Recognition of aspartate 1-decarboxylase by a nanobody

On this aspartate 1-decarboxylase from Planctomycetota, the nanobody covers a surface of short strands and loops. A small valine-rich patch lies beside a loop of glycine and serine and another in which aspartates alternate with arginines. All structures and binding effects described here are computed, not measured.

Target sequence: MHITVLQGKIHHAVVTAKDLGYHGSLTVDEDLLEQAGLLVGQQIQVYNGNNGARFETYLIRGRRGSGEMQVNGPASRLVEVGDTIVVAAFAQMTPDEAKRFTPKVVICDRDNRVLETIVY

Starting nanobody: QVQLVESGGGLVQAGGSLRLSCAASGFTISSRIMWWYRQAPGKEREWVAAISRPSNQGWYADSVKGRFTISRDNAKNTVYLQMNSLKPEDTAVYYCNVKRRSEKKPDNNYWGQGTQVTVSA

Numbering is sequential along each chain rather than by an antibody scheme. Every substitution is in the nanobody, and each design is compared with its parent, the best design up to that point.

1. The first design combines p.Ile33Phe in CDR1 with p.Asn108Asp in CDR3. Ile33 rests against target Gly67 and Asp111, hydrogen bonding to the latter through its backbone, while Asn108 grazes target Arg110. The design ranks far worse and cannot be placed reliably. A phenyl ring may be too bulky between the loops, although the substitutions are not tested separately.

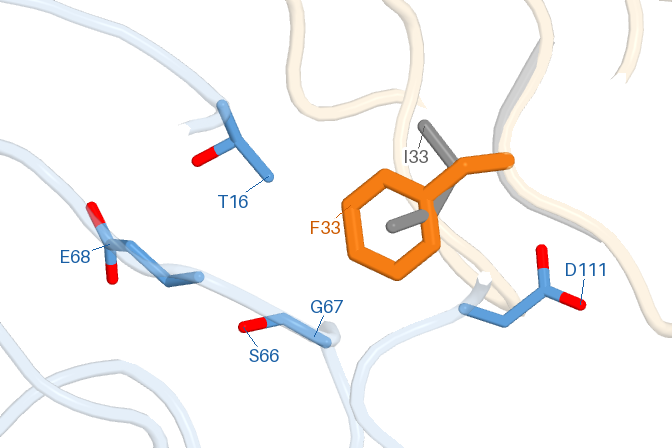
The p.Ile33Phe variant on the parent's pose near target Gly67 and Asp111, with the old side chain gray, the new one orange and target residues blue. Dashes in these pictures mark polar contacts in a single prediction; only those that persist from model to model count as bonds in the text.

2. Next come p.Ser31Asn in CDR1 and p.Arg53Gln in CDR2. The Ser31 backbone hydrogen bonds to target Arg113; Arg53 forms a salt bridge with target Asp29 and hydrogen bonds to the backbone of target Gly65 and Ser66. Predicted binding is greatly reduced, and the pose is uncertain. Glutamine lacks arginine's charge and reach, a plausible cause.

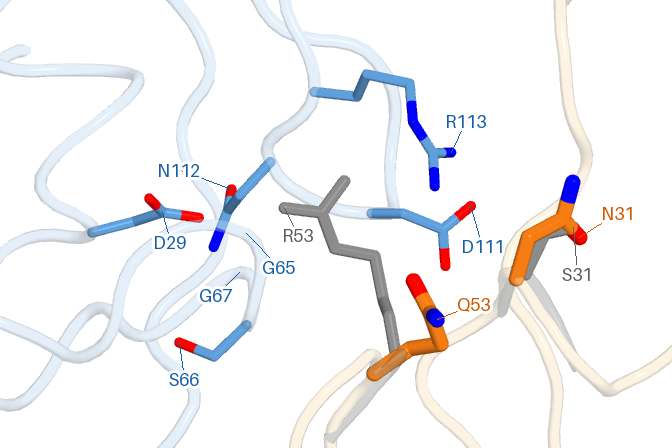
Substitutions p.Arg53Gln and p.Ser31Asn on the parent's pose, near target Asp29, Ser66 and Arg113.

3. This design carries p.Ser52Ala and p.Pro54Asp in CDR2 and p.Arg101Lys in CDR3. Ser52 touches target Ser66, Pro54 touches target Gly65, and Arg101 skims target Asp109 and Arg110. Predicted affinity is higher, and the design becomes the parent. Ala52 keeps its contact, Lys101 lies near the like-charged target Arg113, and Asp54 forms a salt bridge with that arginine. The bridge may explain the gain, but no substitution is isolated.

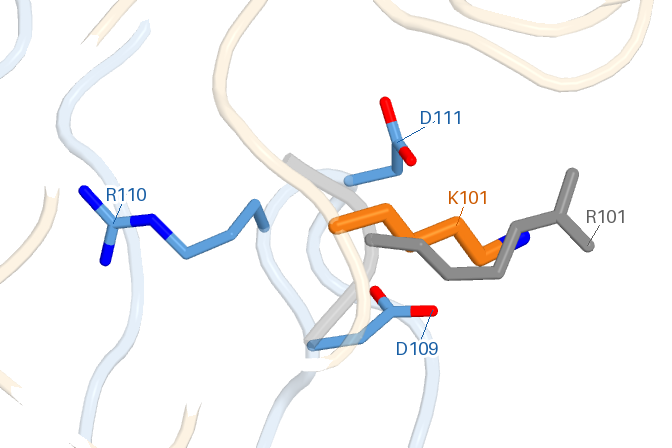
Substitution p.Arg101Lys beside target Asp109, Arg110 and Asp111.

4. Here p.Ala52Glu and p.Arg53Tyr accompany p.Arg100His in CDR3. Ala52 meets target Ser66, Arg53 links target Asp29 to both loops, and Arg100 only brushes target Arg110. The predicted effect is strongly negative, with no dependable pose. Tyrosine cannot form the salt bridge, and glutamate may crowd the serine loop.

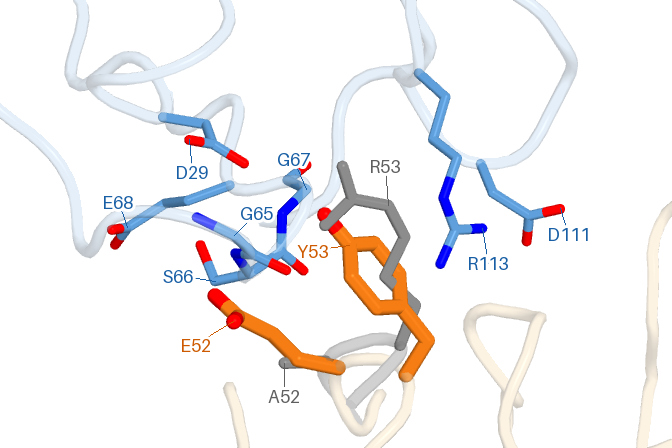
Substitutions p.Arg53Tyr and p.Ala52Glu on the parent's pose, near target Asp29 and Ser66.

5. The single substitution p.Asp54Ile replaces the residue paired with target Arg113. It is computed to be highly unfavorable. The pose shifts, Ile54 finds no lasting partner, and the nanobody's Trp35, Trp47 and Trp59 each lose contact area. Since proline served here at the start, the branched hydrophobic side chain may be a problem in addition to the lost charge.

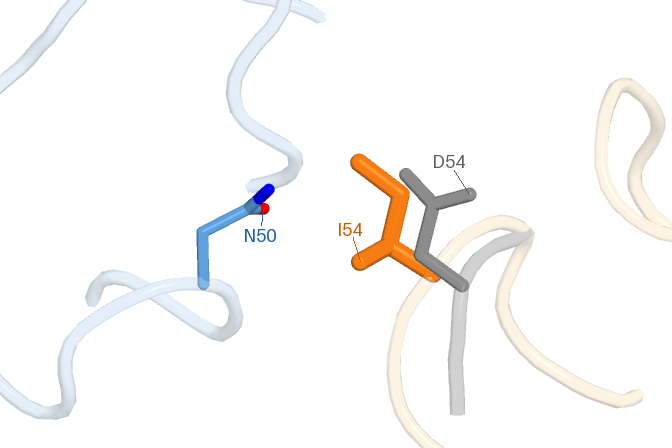
Substitution p.Asp54Ile, with the parent laid onto the new pose and target Asn50 drawn.

6. In CDR2, p.Gln57Gly removes a side chain that lies against target Arg63 and hydrogen bonds to it. The design ranks better and is the new parent. Gly57 hardly reaches that arginine, so the contacts do not explain the gain; glycine may let the loop settle more comfortably.

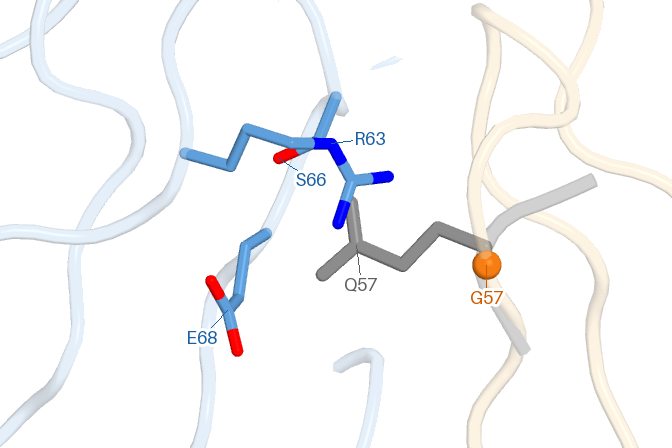
Substitution p.Gln57Gly near target Arg63, Ser66 and Glu68.

7. Substitution p.Arg32His in CDR1 is paired with p.Gly57Val. Arg32 forms a salt bridge with target Asp111, and Gly57 is at the edge of contact with target Arg63. Predicted affinity is much lower. His32 offers a hydrogen bond in place of the bridge, Val57 meets target Arg63, and the nanobody's Ile33 and Arg53 lose touch with target Gly67. Both lost charge and added bulk may loosen the fit.

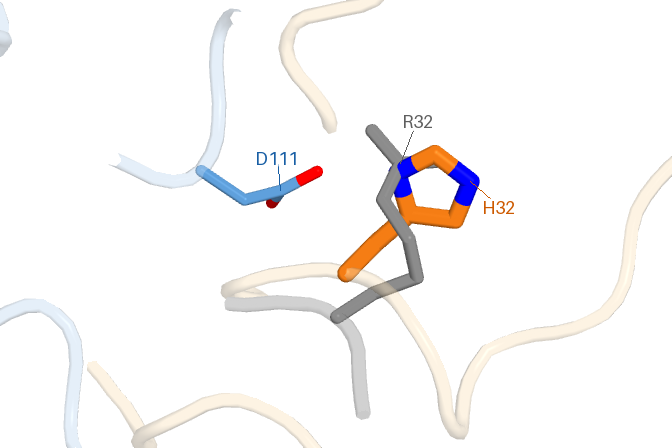
Substitution p.Arg32His beside target Asp111.

8. The same pair, p.Arg32His and p.Gly57Val, is joined by p.Pro106Thr, at a CDR3 position with no persistent target contact. This design also ranks far worse than the parent. The pose moves and the same contacts with target Gly67 disappear. Thr106 stays clear of the target and evidently does not compensate.

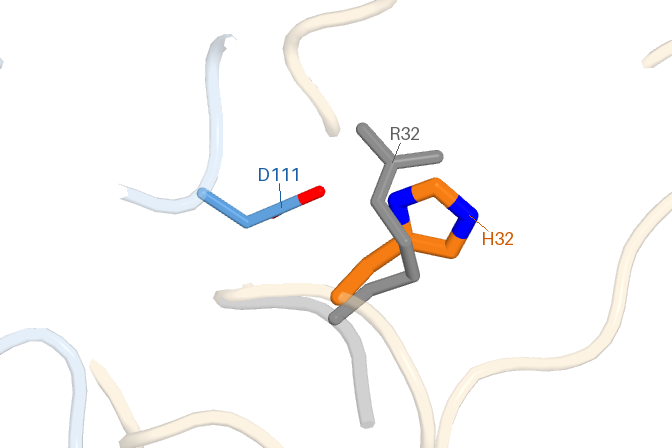
Target Asp111 and p.Arg32His in the design that includes p.Pro106Thr.

9. With p.Arg53His alone, the design alters the residue that pairs with target Asp29 and hydrogen bonds to the backbone of target Gly65, Ser66, Asp111 and Asn112. Predicted binding is sharply reduced, and no reliable pose emerges. Short and mostly neutral, histidine probably cannot span these partners, a limitation that would also fit glutamine and tyrosine.

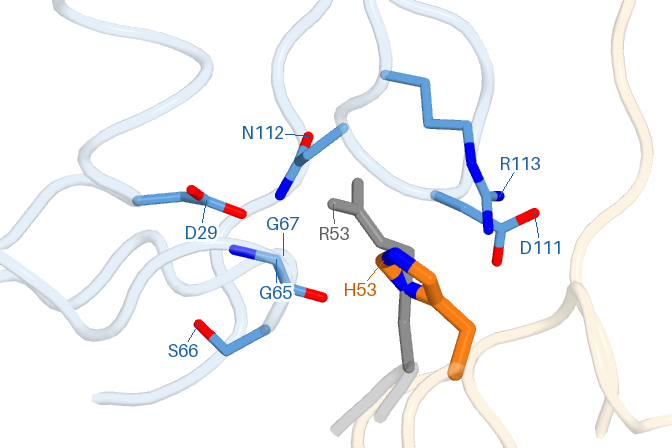
Substitution p.Arg53His on the parent's pose, among target Asp29, Gly65, Ser66 and Asp111.

10. Substitution p.Arg53Ser changes the same residue, while p.Lys99Gln changes a CDR3 lysine lying against target Arg110. The combination is computed to be very unfavorable, and its placement is doubtful. Serine's inability to reach target Asp29 could suffice, leaving the effect of Gln99 unknown.

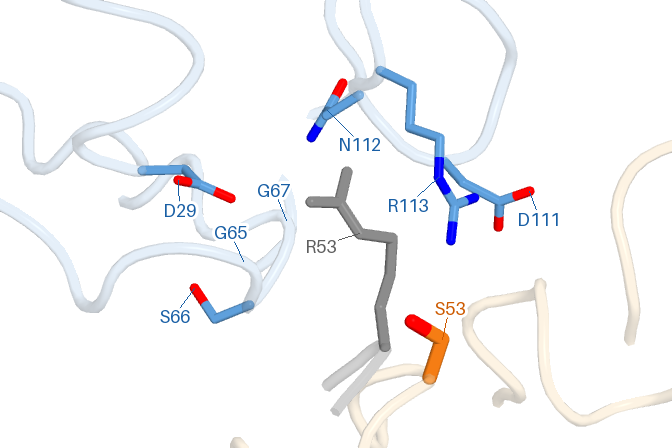
Substitution p.Arg53Ser on the parent's pose, near target Asp29, Gly65 and Asp111.

11. Substitution p.Arg100Phe acts on a residue in glancing contact with target Arg110. Predicted binding is essentially unchanged, and the parent stays. Phe100 makes the same marginal contact, suggesting that side-chain chemistry matters little here.

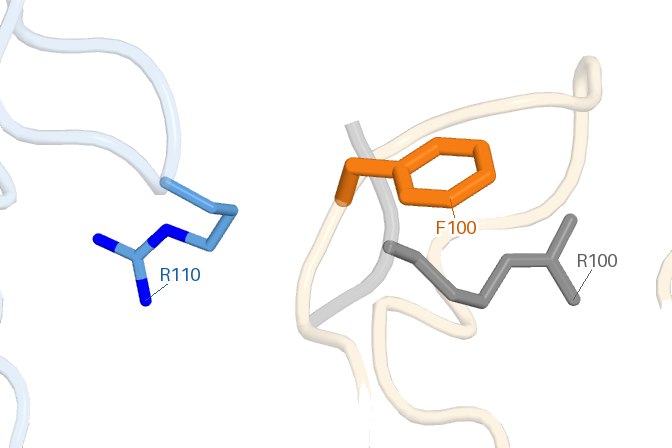
Substitution p.Arg100Phe near target Arg110.

12. This design joins p.Arg32Glu, p.Asp54Asn and p.Arg100Tyr. Arg32 pairs with target Asp111, Asp54 now pairs with target Arg63, and Arg100 grazes target Arg110. The predicted effect is severely negative, and the pose is unresolved. Neither salt bridge is chemically possible any longer, and Glu32 would probably repel target Asp111.

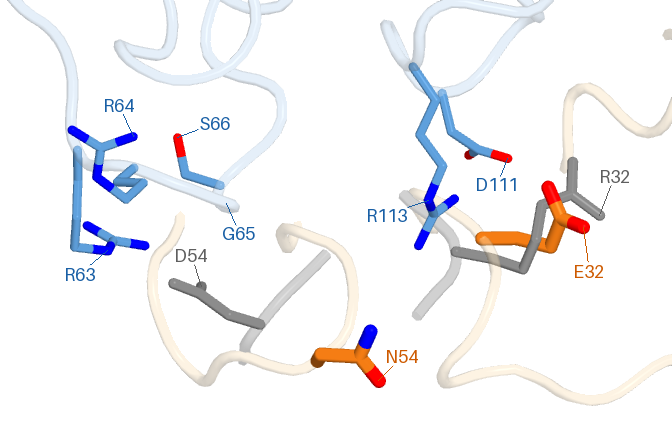
Substitutions p.Asp54Asn and p.Arg32Glu on the parent's pose, near target Arg63 and Asp111.

13. In CDR3, p.Ser102Met lengthens a residue that touches target Asp109. The design ranks about the same and is not carried forward. Met102 reaches target Leu115 instead, while the nanobody's Trp59 leaves target Ser66. The exchange apparently brings no net benefit.

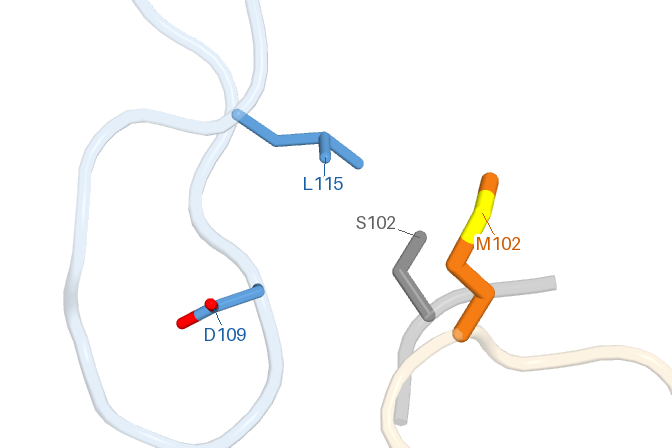
Substitution p.Ser102Met with target Asp109 and Leu115.

14. Substitution p.Ile33Val trims a methyl group from the residue between target Gly67 and Asp111. Predicted affinity is far lower. Val33 still holds target Asp111 but no longer reaches target Gly67, and the nanobody's Arg53 loses contacts with target Gly65 and Ser66. Isoleucine seems to fill this space closely, supporting its neighbor's grip.

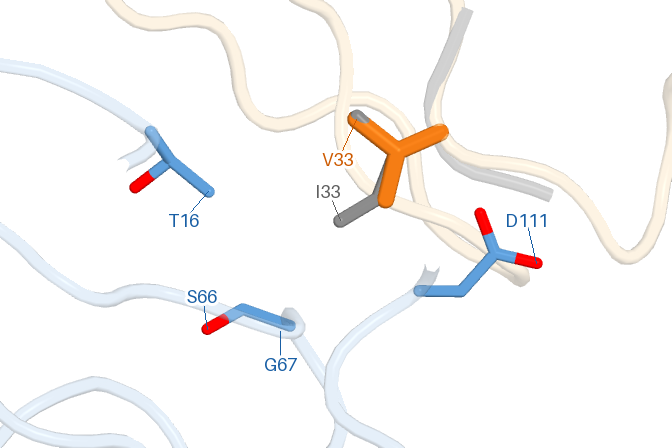
Substitution p.Ile33Val between target Gly67 and Asp111.

15. Now p.Arg100Phe is combined with p.Lys104Gly in CDR3. Arg100 skims target Arg110, and Lys104 has no regular partner on the target. Predicted binding is improved, making this the parent. Neither new residue adds a contact, but the nanobody's Lys101 settles against target Asp109 and Arg110. Because Phe100 alone was neutral, Gly104 is implicated, by itself or with Phe100, perhaps through loop flexibility.

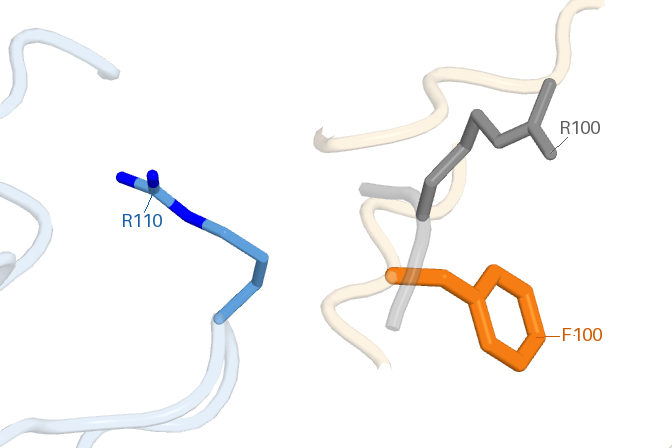
Substitution p.Arg100Phe beside target Arg110, in the design with p.Lys104Gly.

16. The next design brings together p.Arg32His, p.Asp54Glu and p.Lys101Arg. Arg32 pairs with target Asp111, Asp54 pairs with target Arg63, and Lys101 lies along target Asp109 and Arg110. It ranks worse. Glu54 turns to target Arg113 and Arg101 adds contacts with target His12 and Leu115, but His32 again trades a salt bridge for a hydrogen bond. That trade may outweigh the additions.

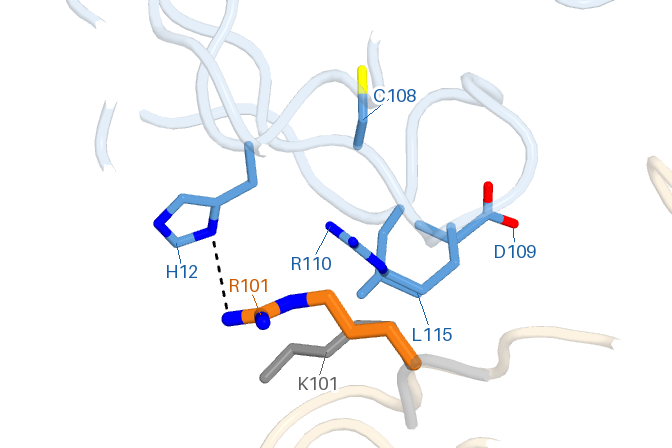
Substitution p.Lys101Arg among target His12, Asp109, Arg110 and Leu115.

17. Substitutions p.Ser31Tyr, p.Trp59Thr and p.Asp107Asn span all three CDRs. Ser31 bonds through its backbone to target Arg113, Trp59 covers target Thr16, Ala17 and Glu68, and Asp107 forms a salt bridge with target Arg110. The design ranks far worse, without a trustworthy pose. Losing the broad indole ring or the acidic partner could each be responsible.

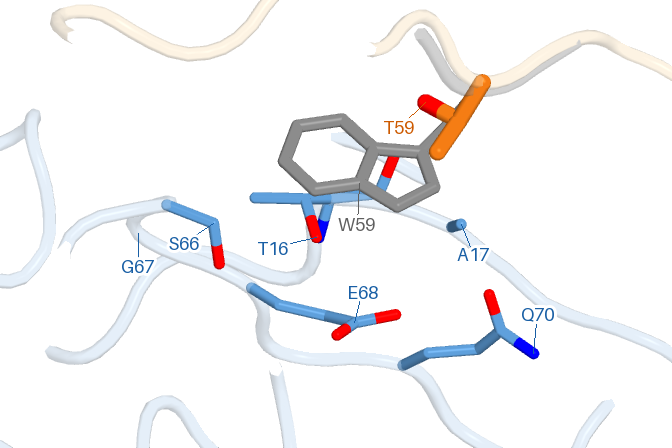
Substitution p.Trp59Thr on the parent's pose, near target Thr16, Ala17 and Glu68.

18. Substitution p.Lys99Arg keeps the charge of a residue lying against target Arg110. The predicted effect is strongly negative. Arg99 retains that contact and the framework gains some, but the nanobody's Lys101 leaves target Asp109 and Arg110, and its Arg53 no longer rests on target Gly65. The larger guanidinium group may displace the neighboring loops.

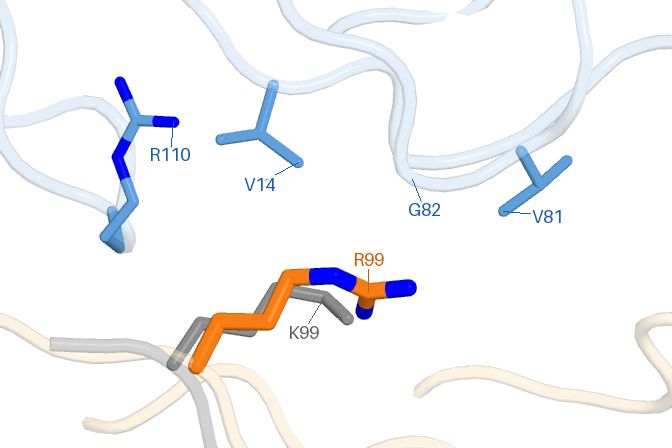
Substitution p.Lys99Arg near target Val14, Val81 and Arg110.

Design 15 is the best overall, ranking far better than the start with a confidently predicted interface. It carries p.Ser52Ala, p.Pro54Asp, p.Gln57Gly, p.Arg100Phe, p.Arg101Lys and p.Lys104Gly.

Final nanobody: QVQLVESGGGLVQAGGSLRLSCAASGFTISSRIMWWYRQAPGKEREWVAAIARDSNGGWYADSVKGRFTISRDNAKNTVYLQMNSLKPEDTAVYYCNVKFKSEGKPDNNYWGQGTQVTVSA

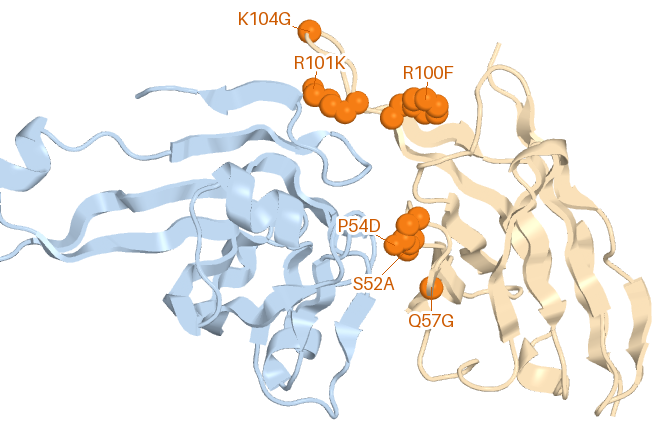
The final complex, with the target pale blue, the nanobody pale orange and side chains that differ from the start as orange spheres.

Against this target, the predictions favor a nanobody with Arg53 reaching target Asp29 and the loop backbones, Ile33 fitted against target Gly67, and Arg32 paired with target Asp111. Nanobody Asp54 and Asp107 complement target Arg63 and Arg110. Nanobody Trp35 and Trp59 cover the region around target Val14, Thr16 and Val81, though neither is tested alone. On the nanobody, the predictions also favor lysine at 99, glycine at 57 and probably glycine at 104, while positions 100 and 102 tolerate the hydrophobic residues tried. They argue against replacing Arg53, removing the positive charge at 32, resizing Ile33, enlarging Lys99 or putting a branched hydrophobic residue at 54.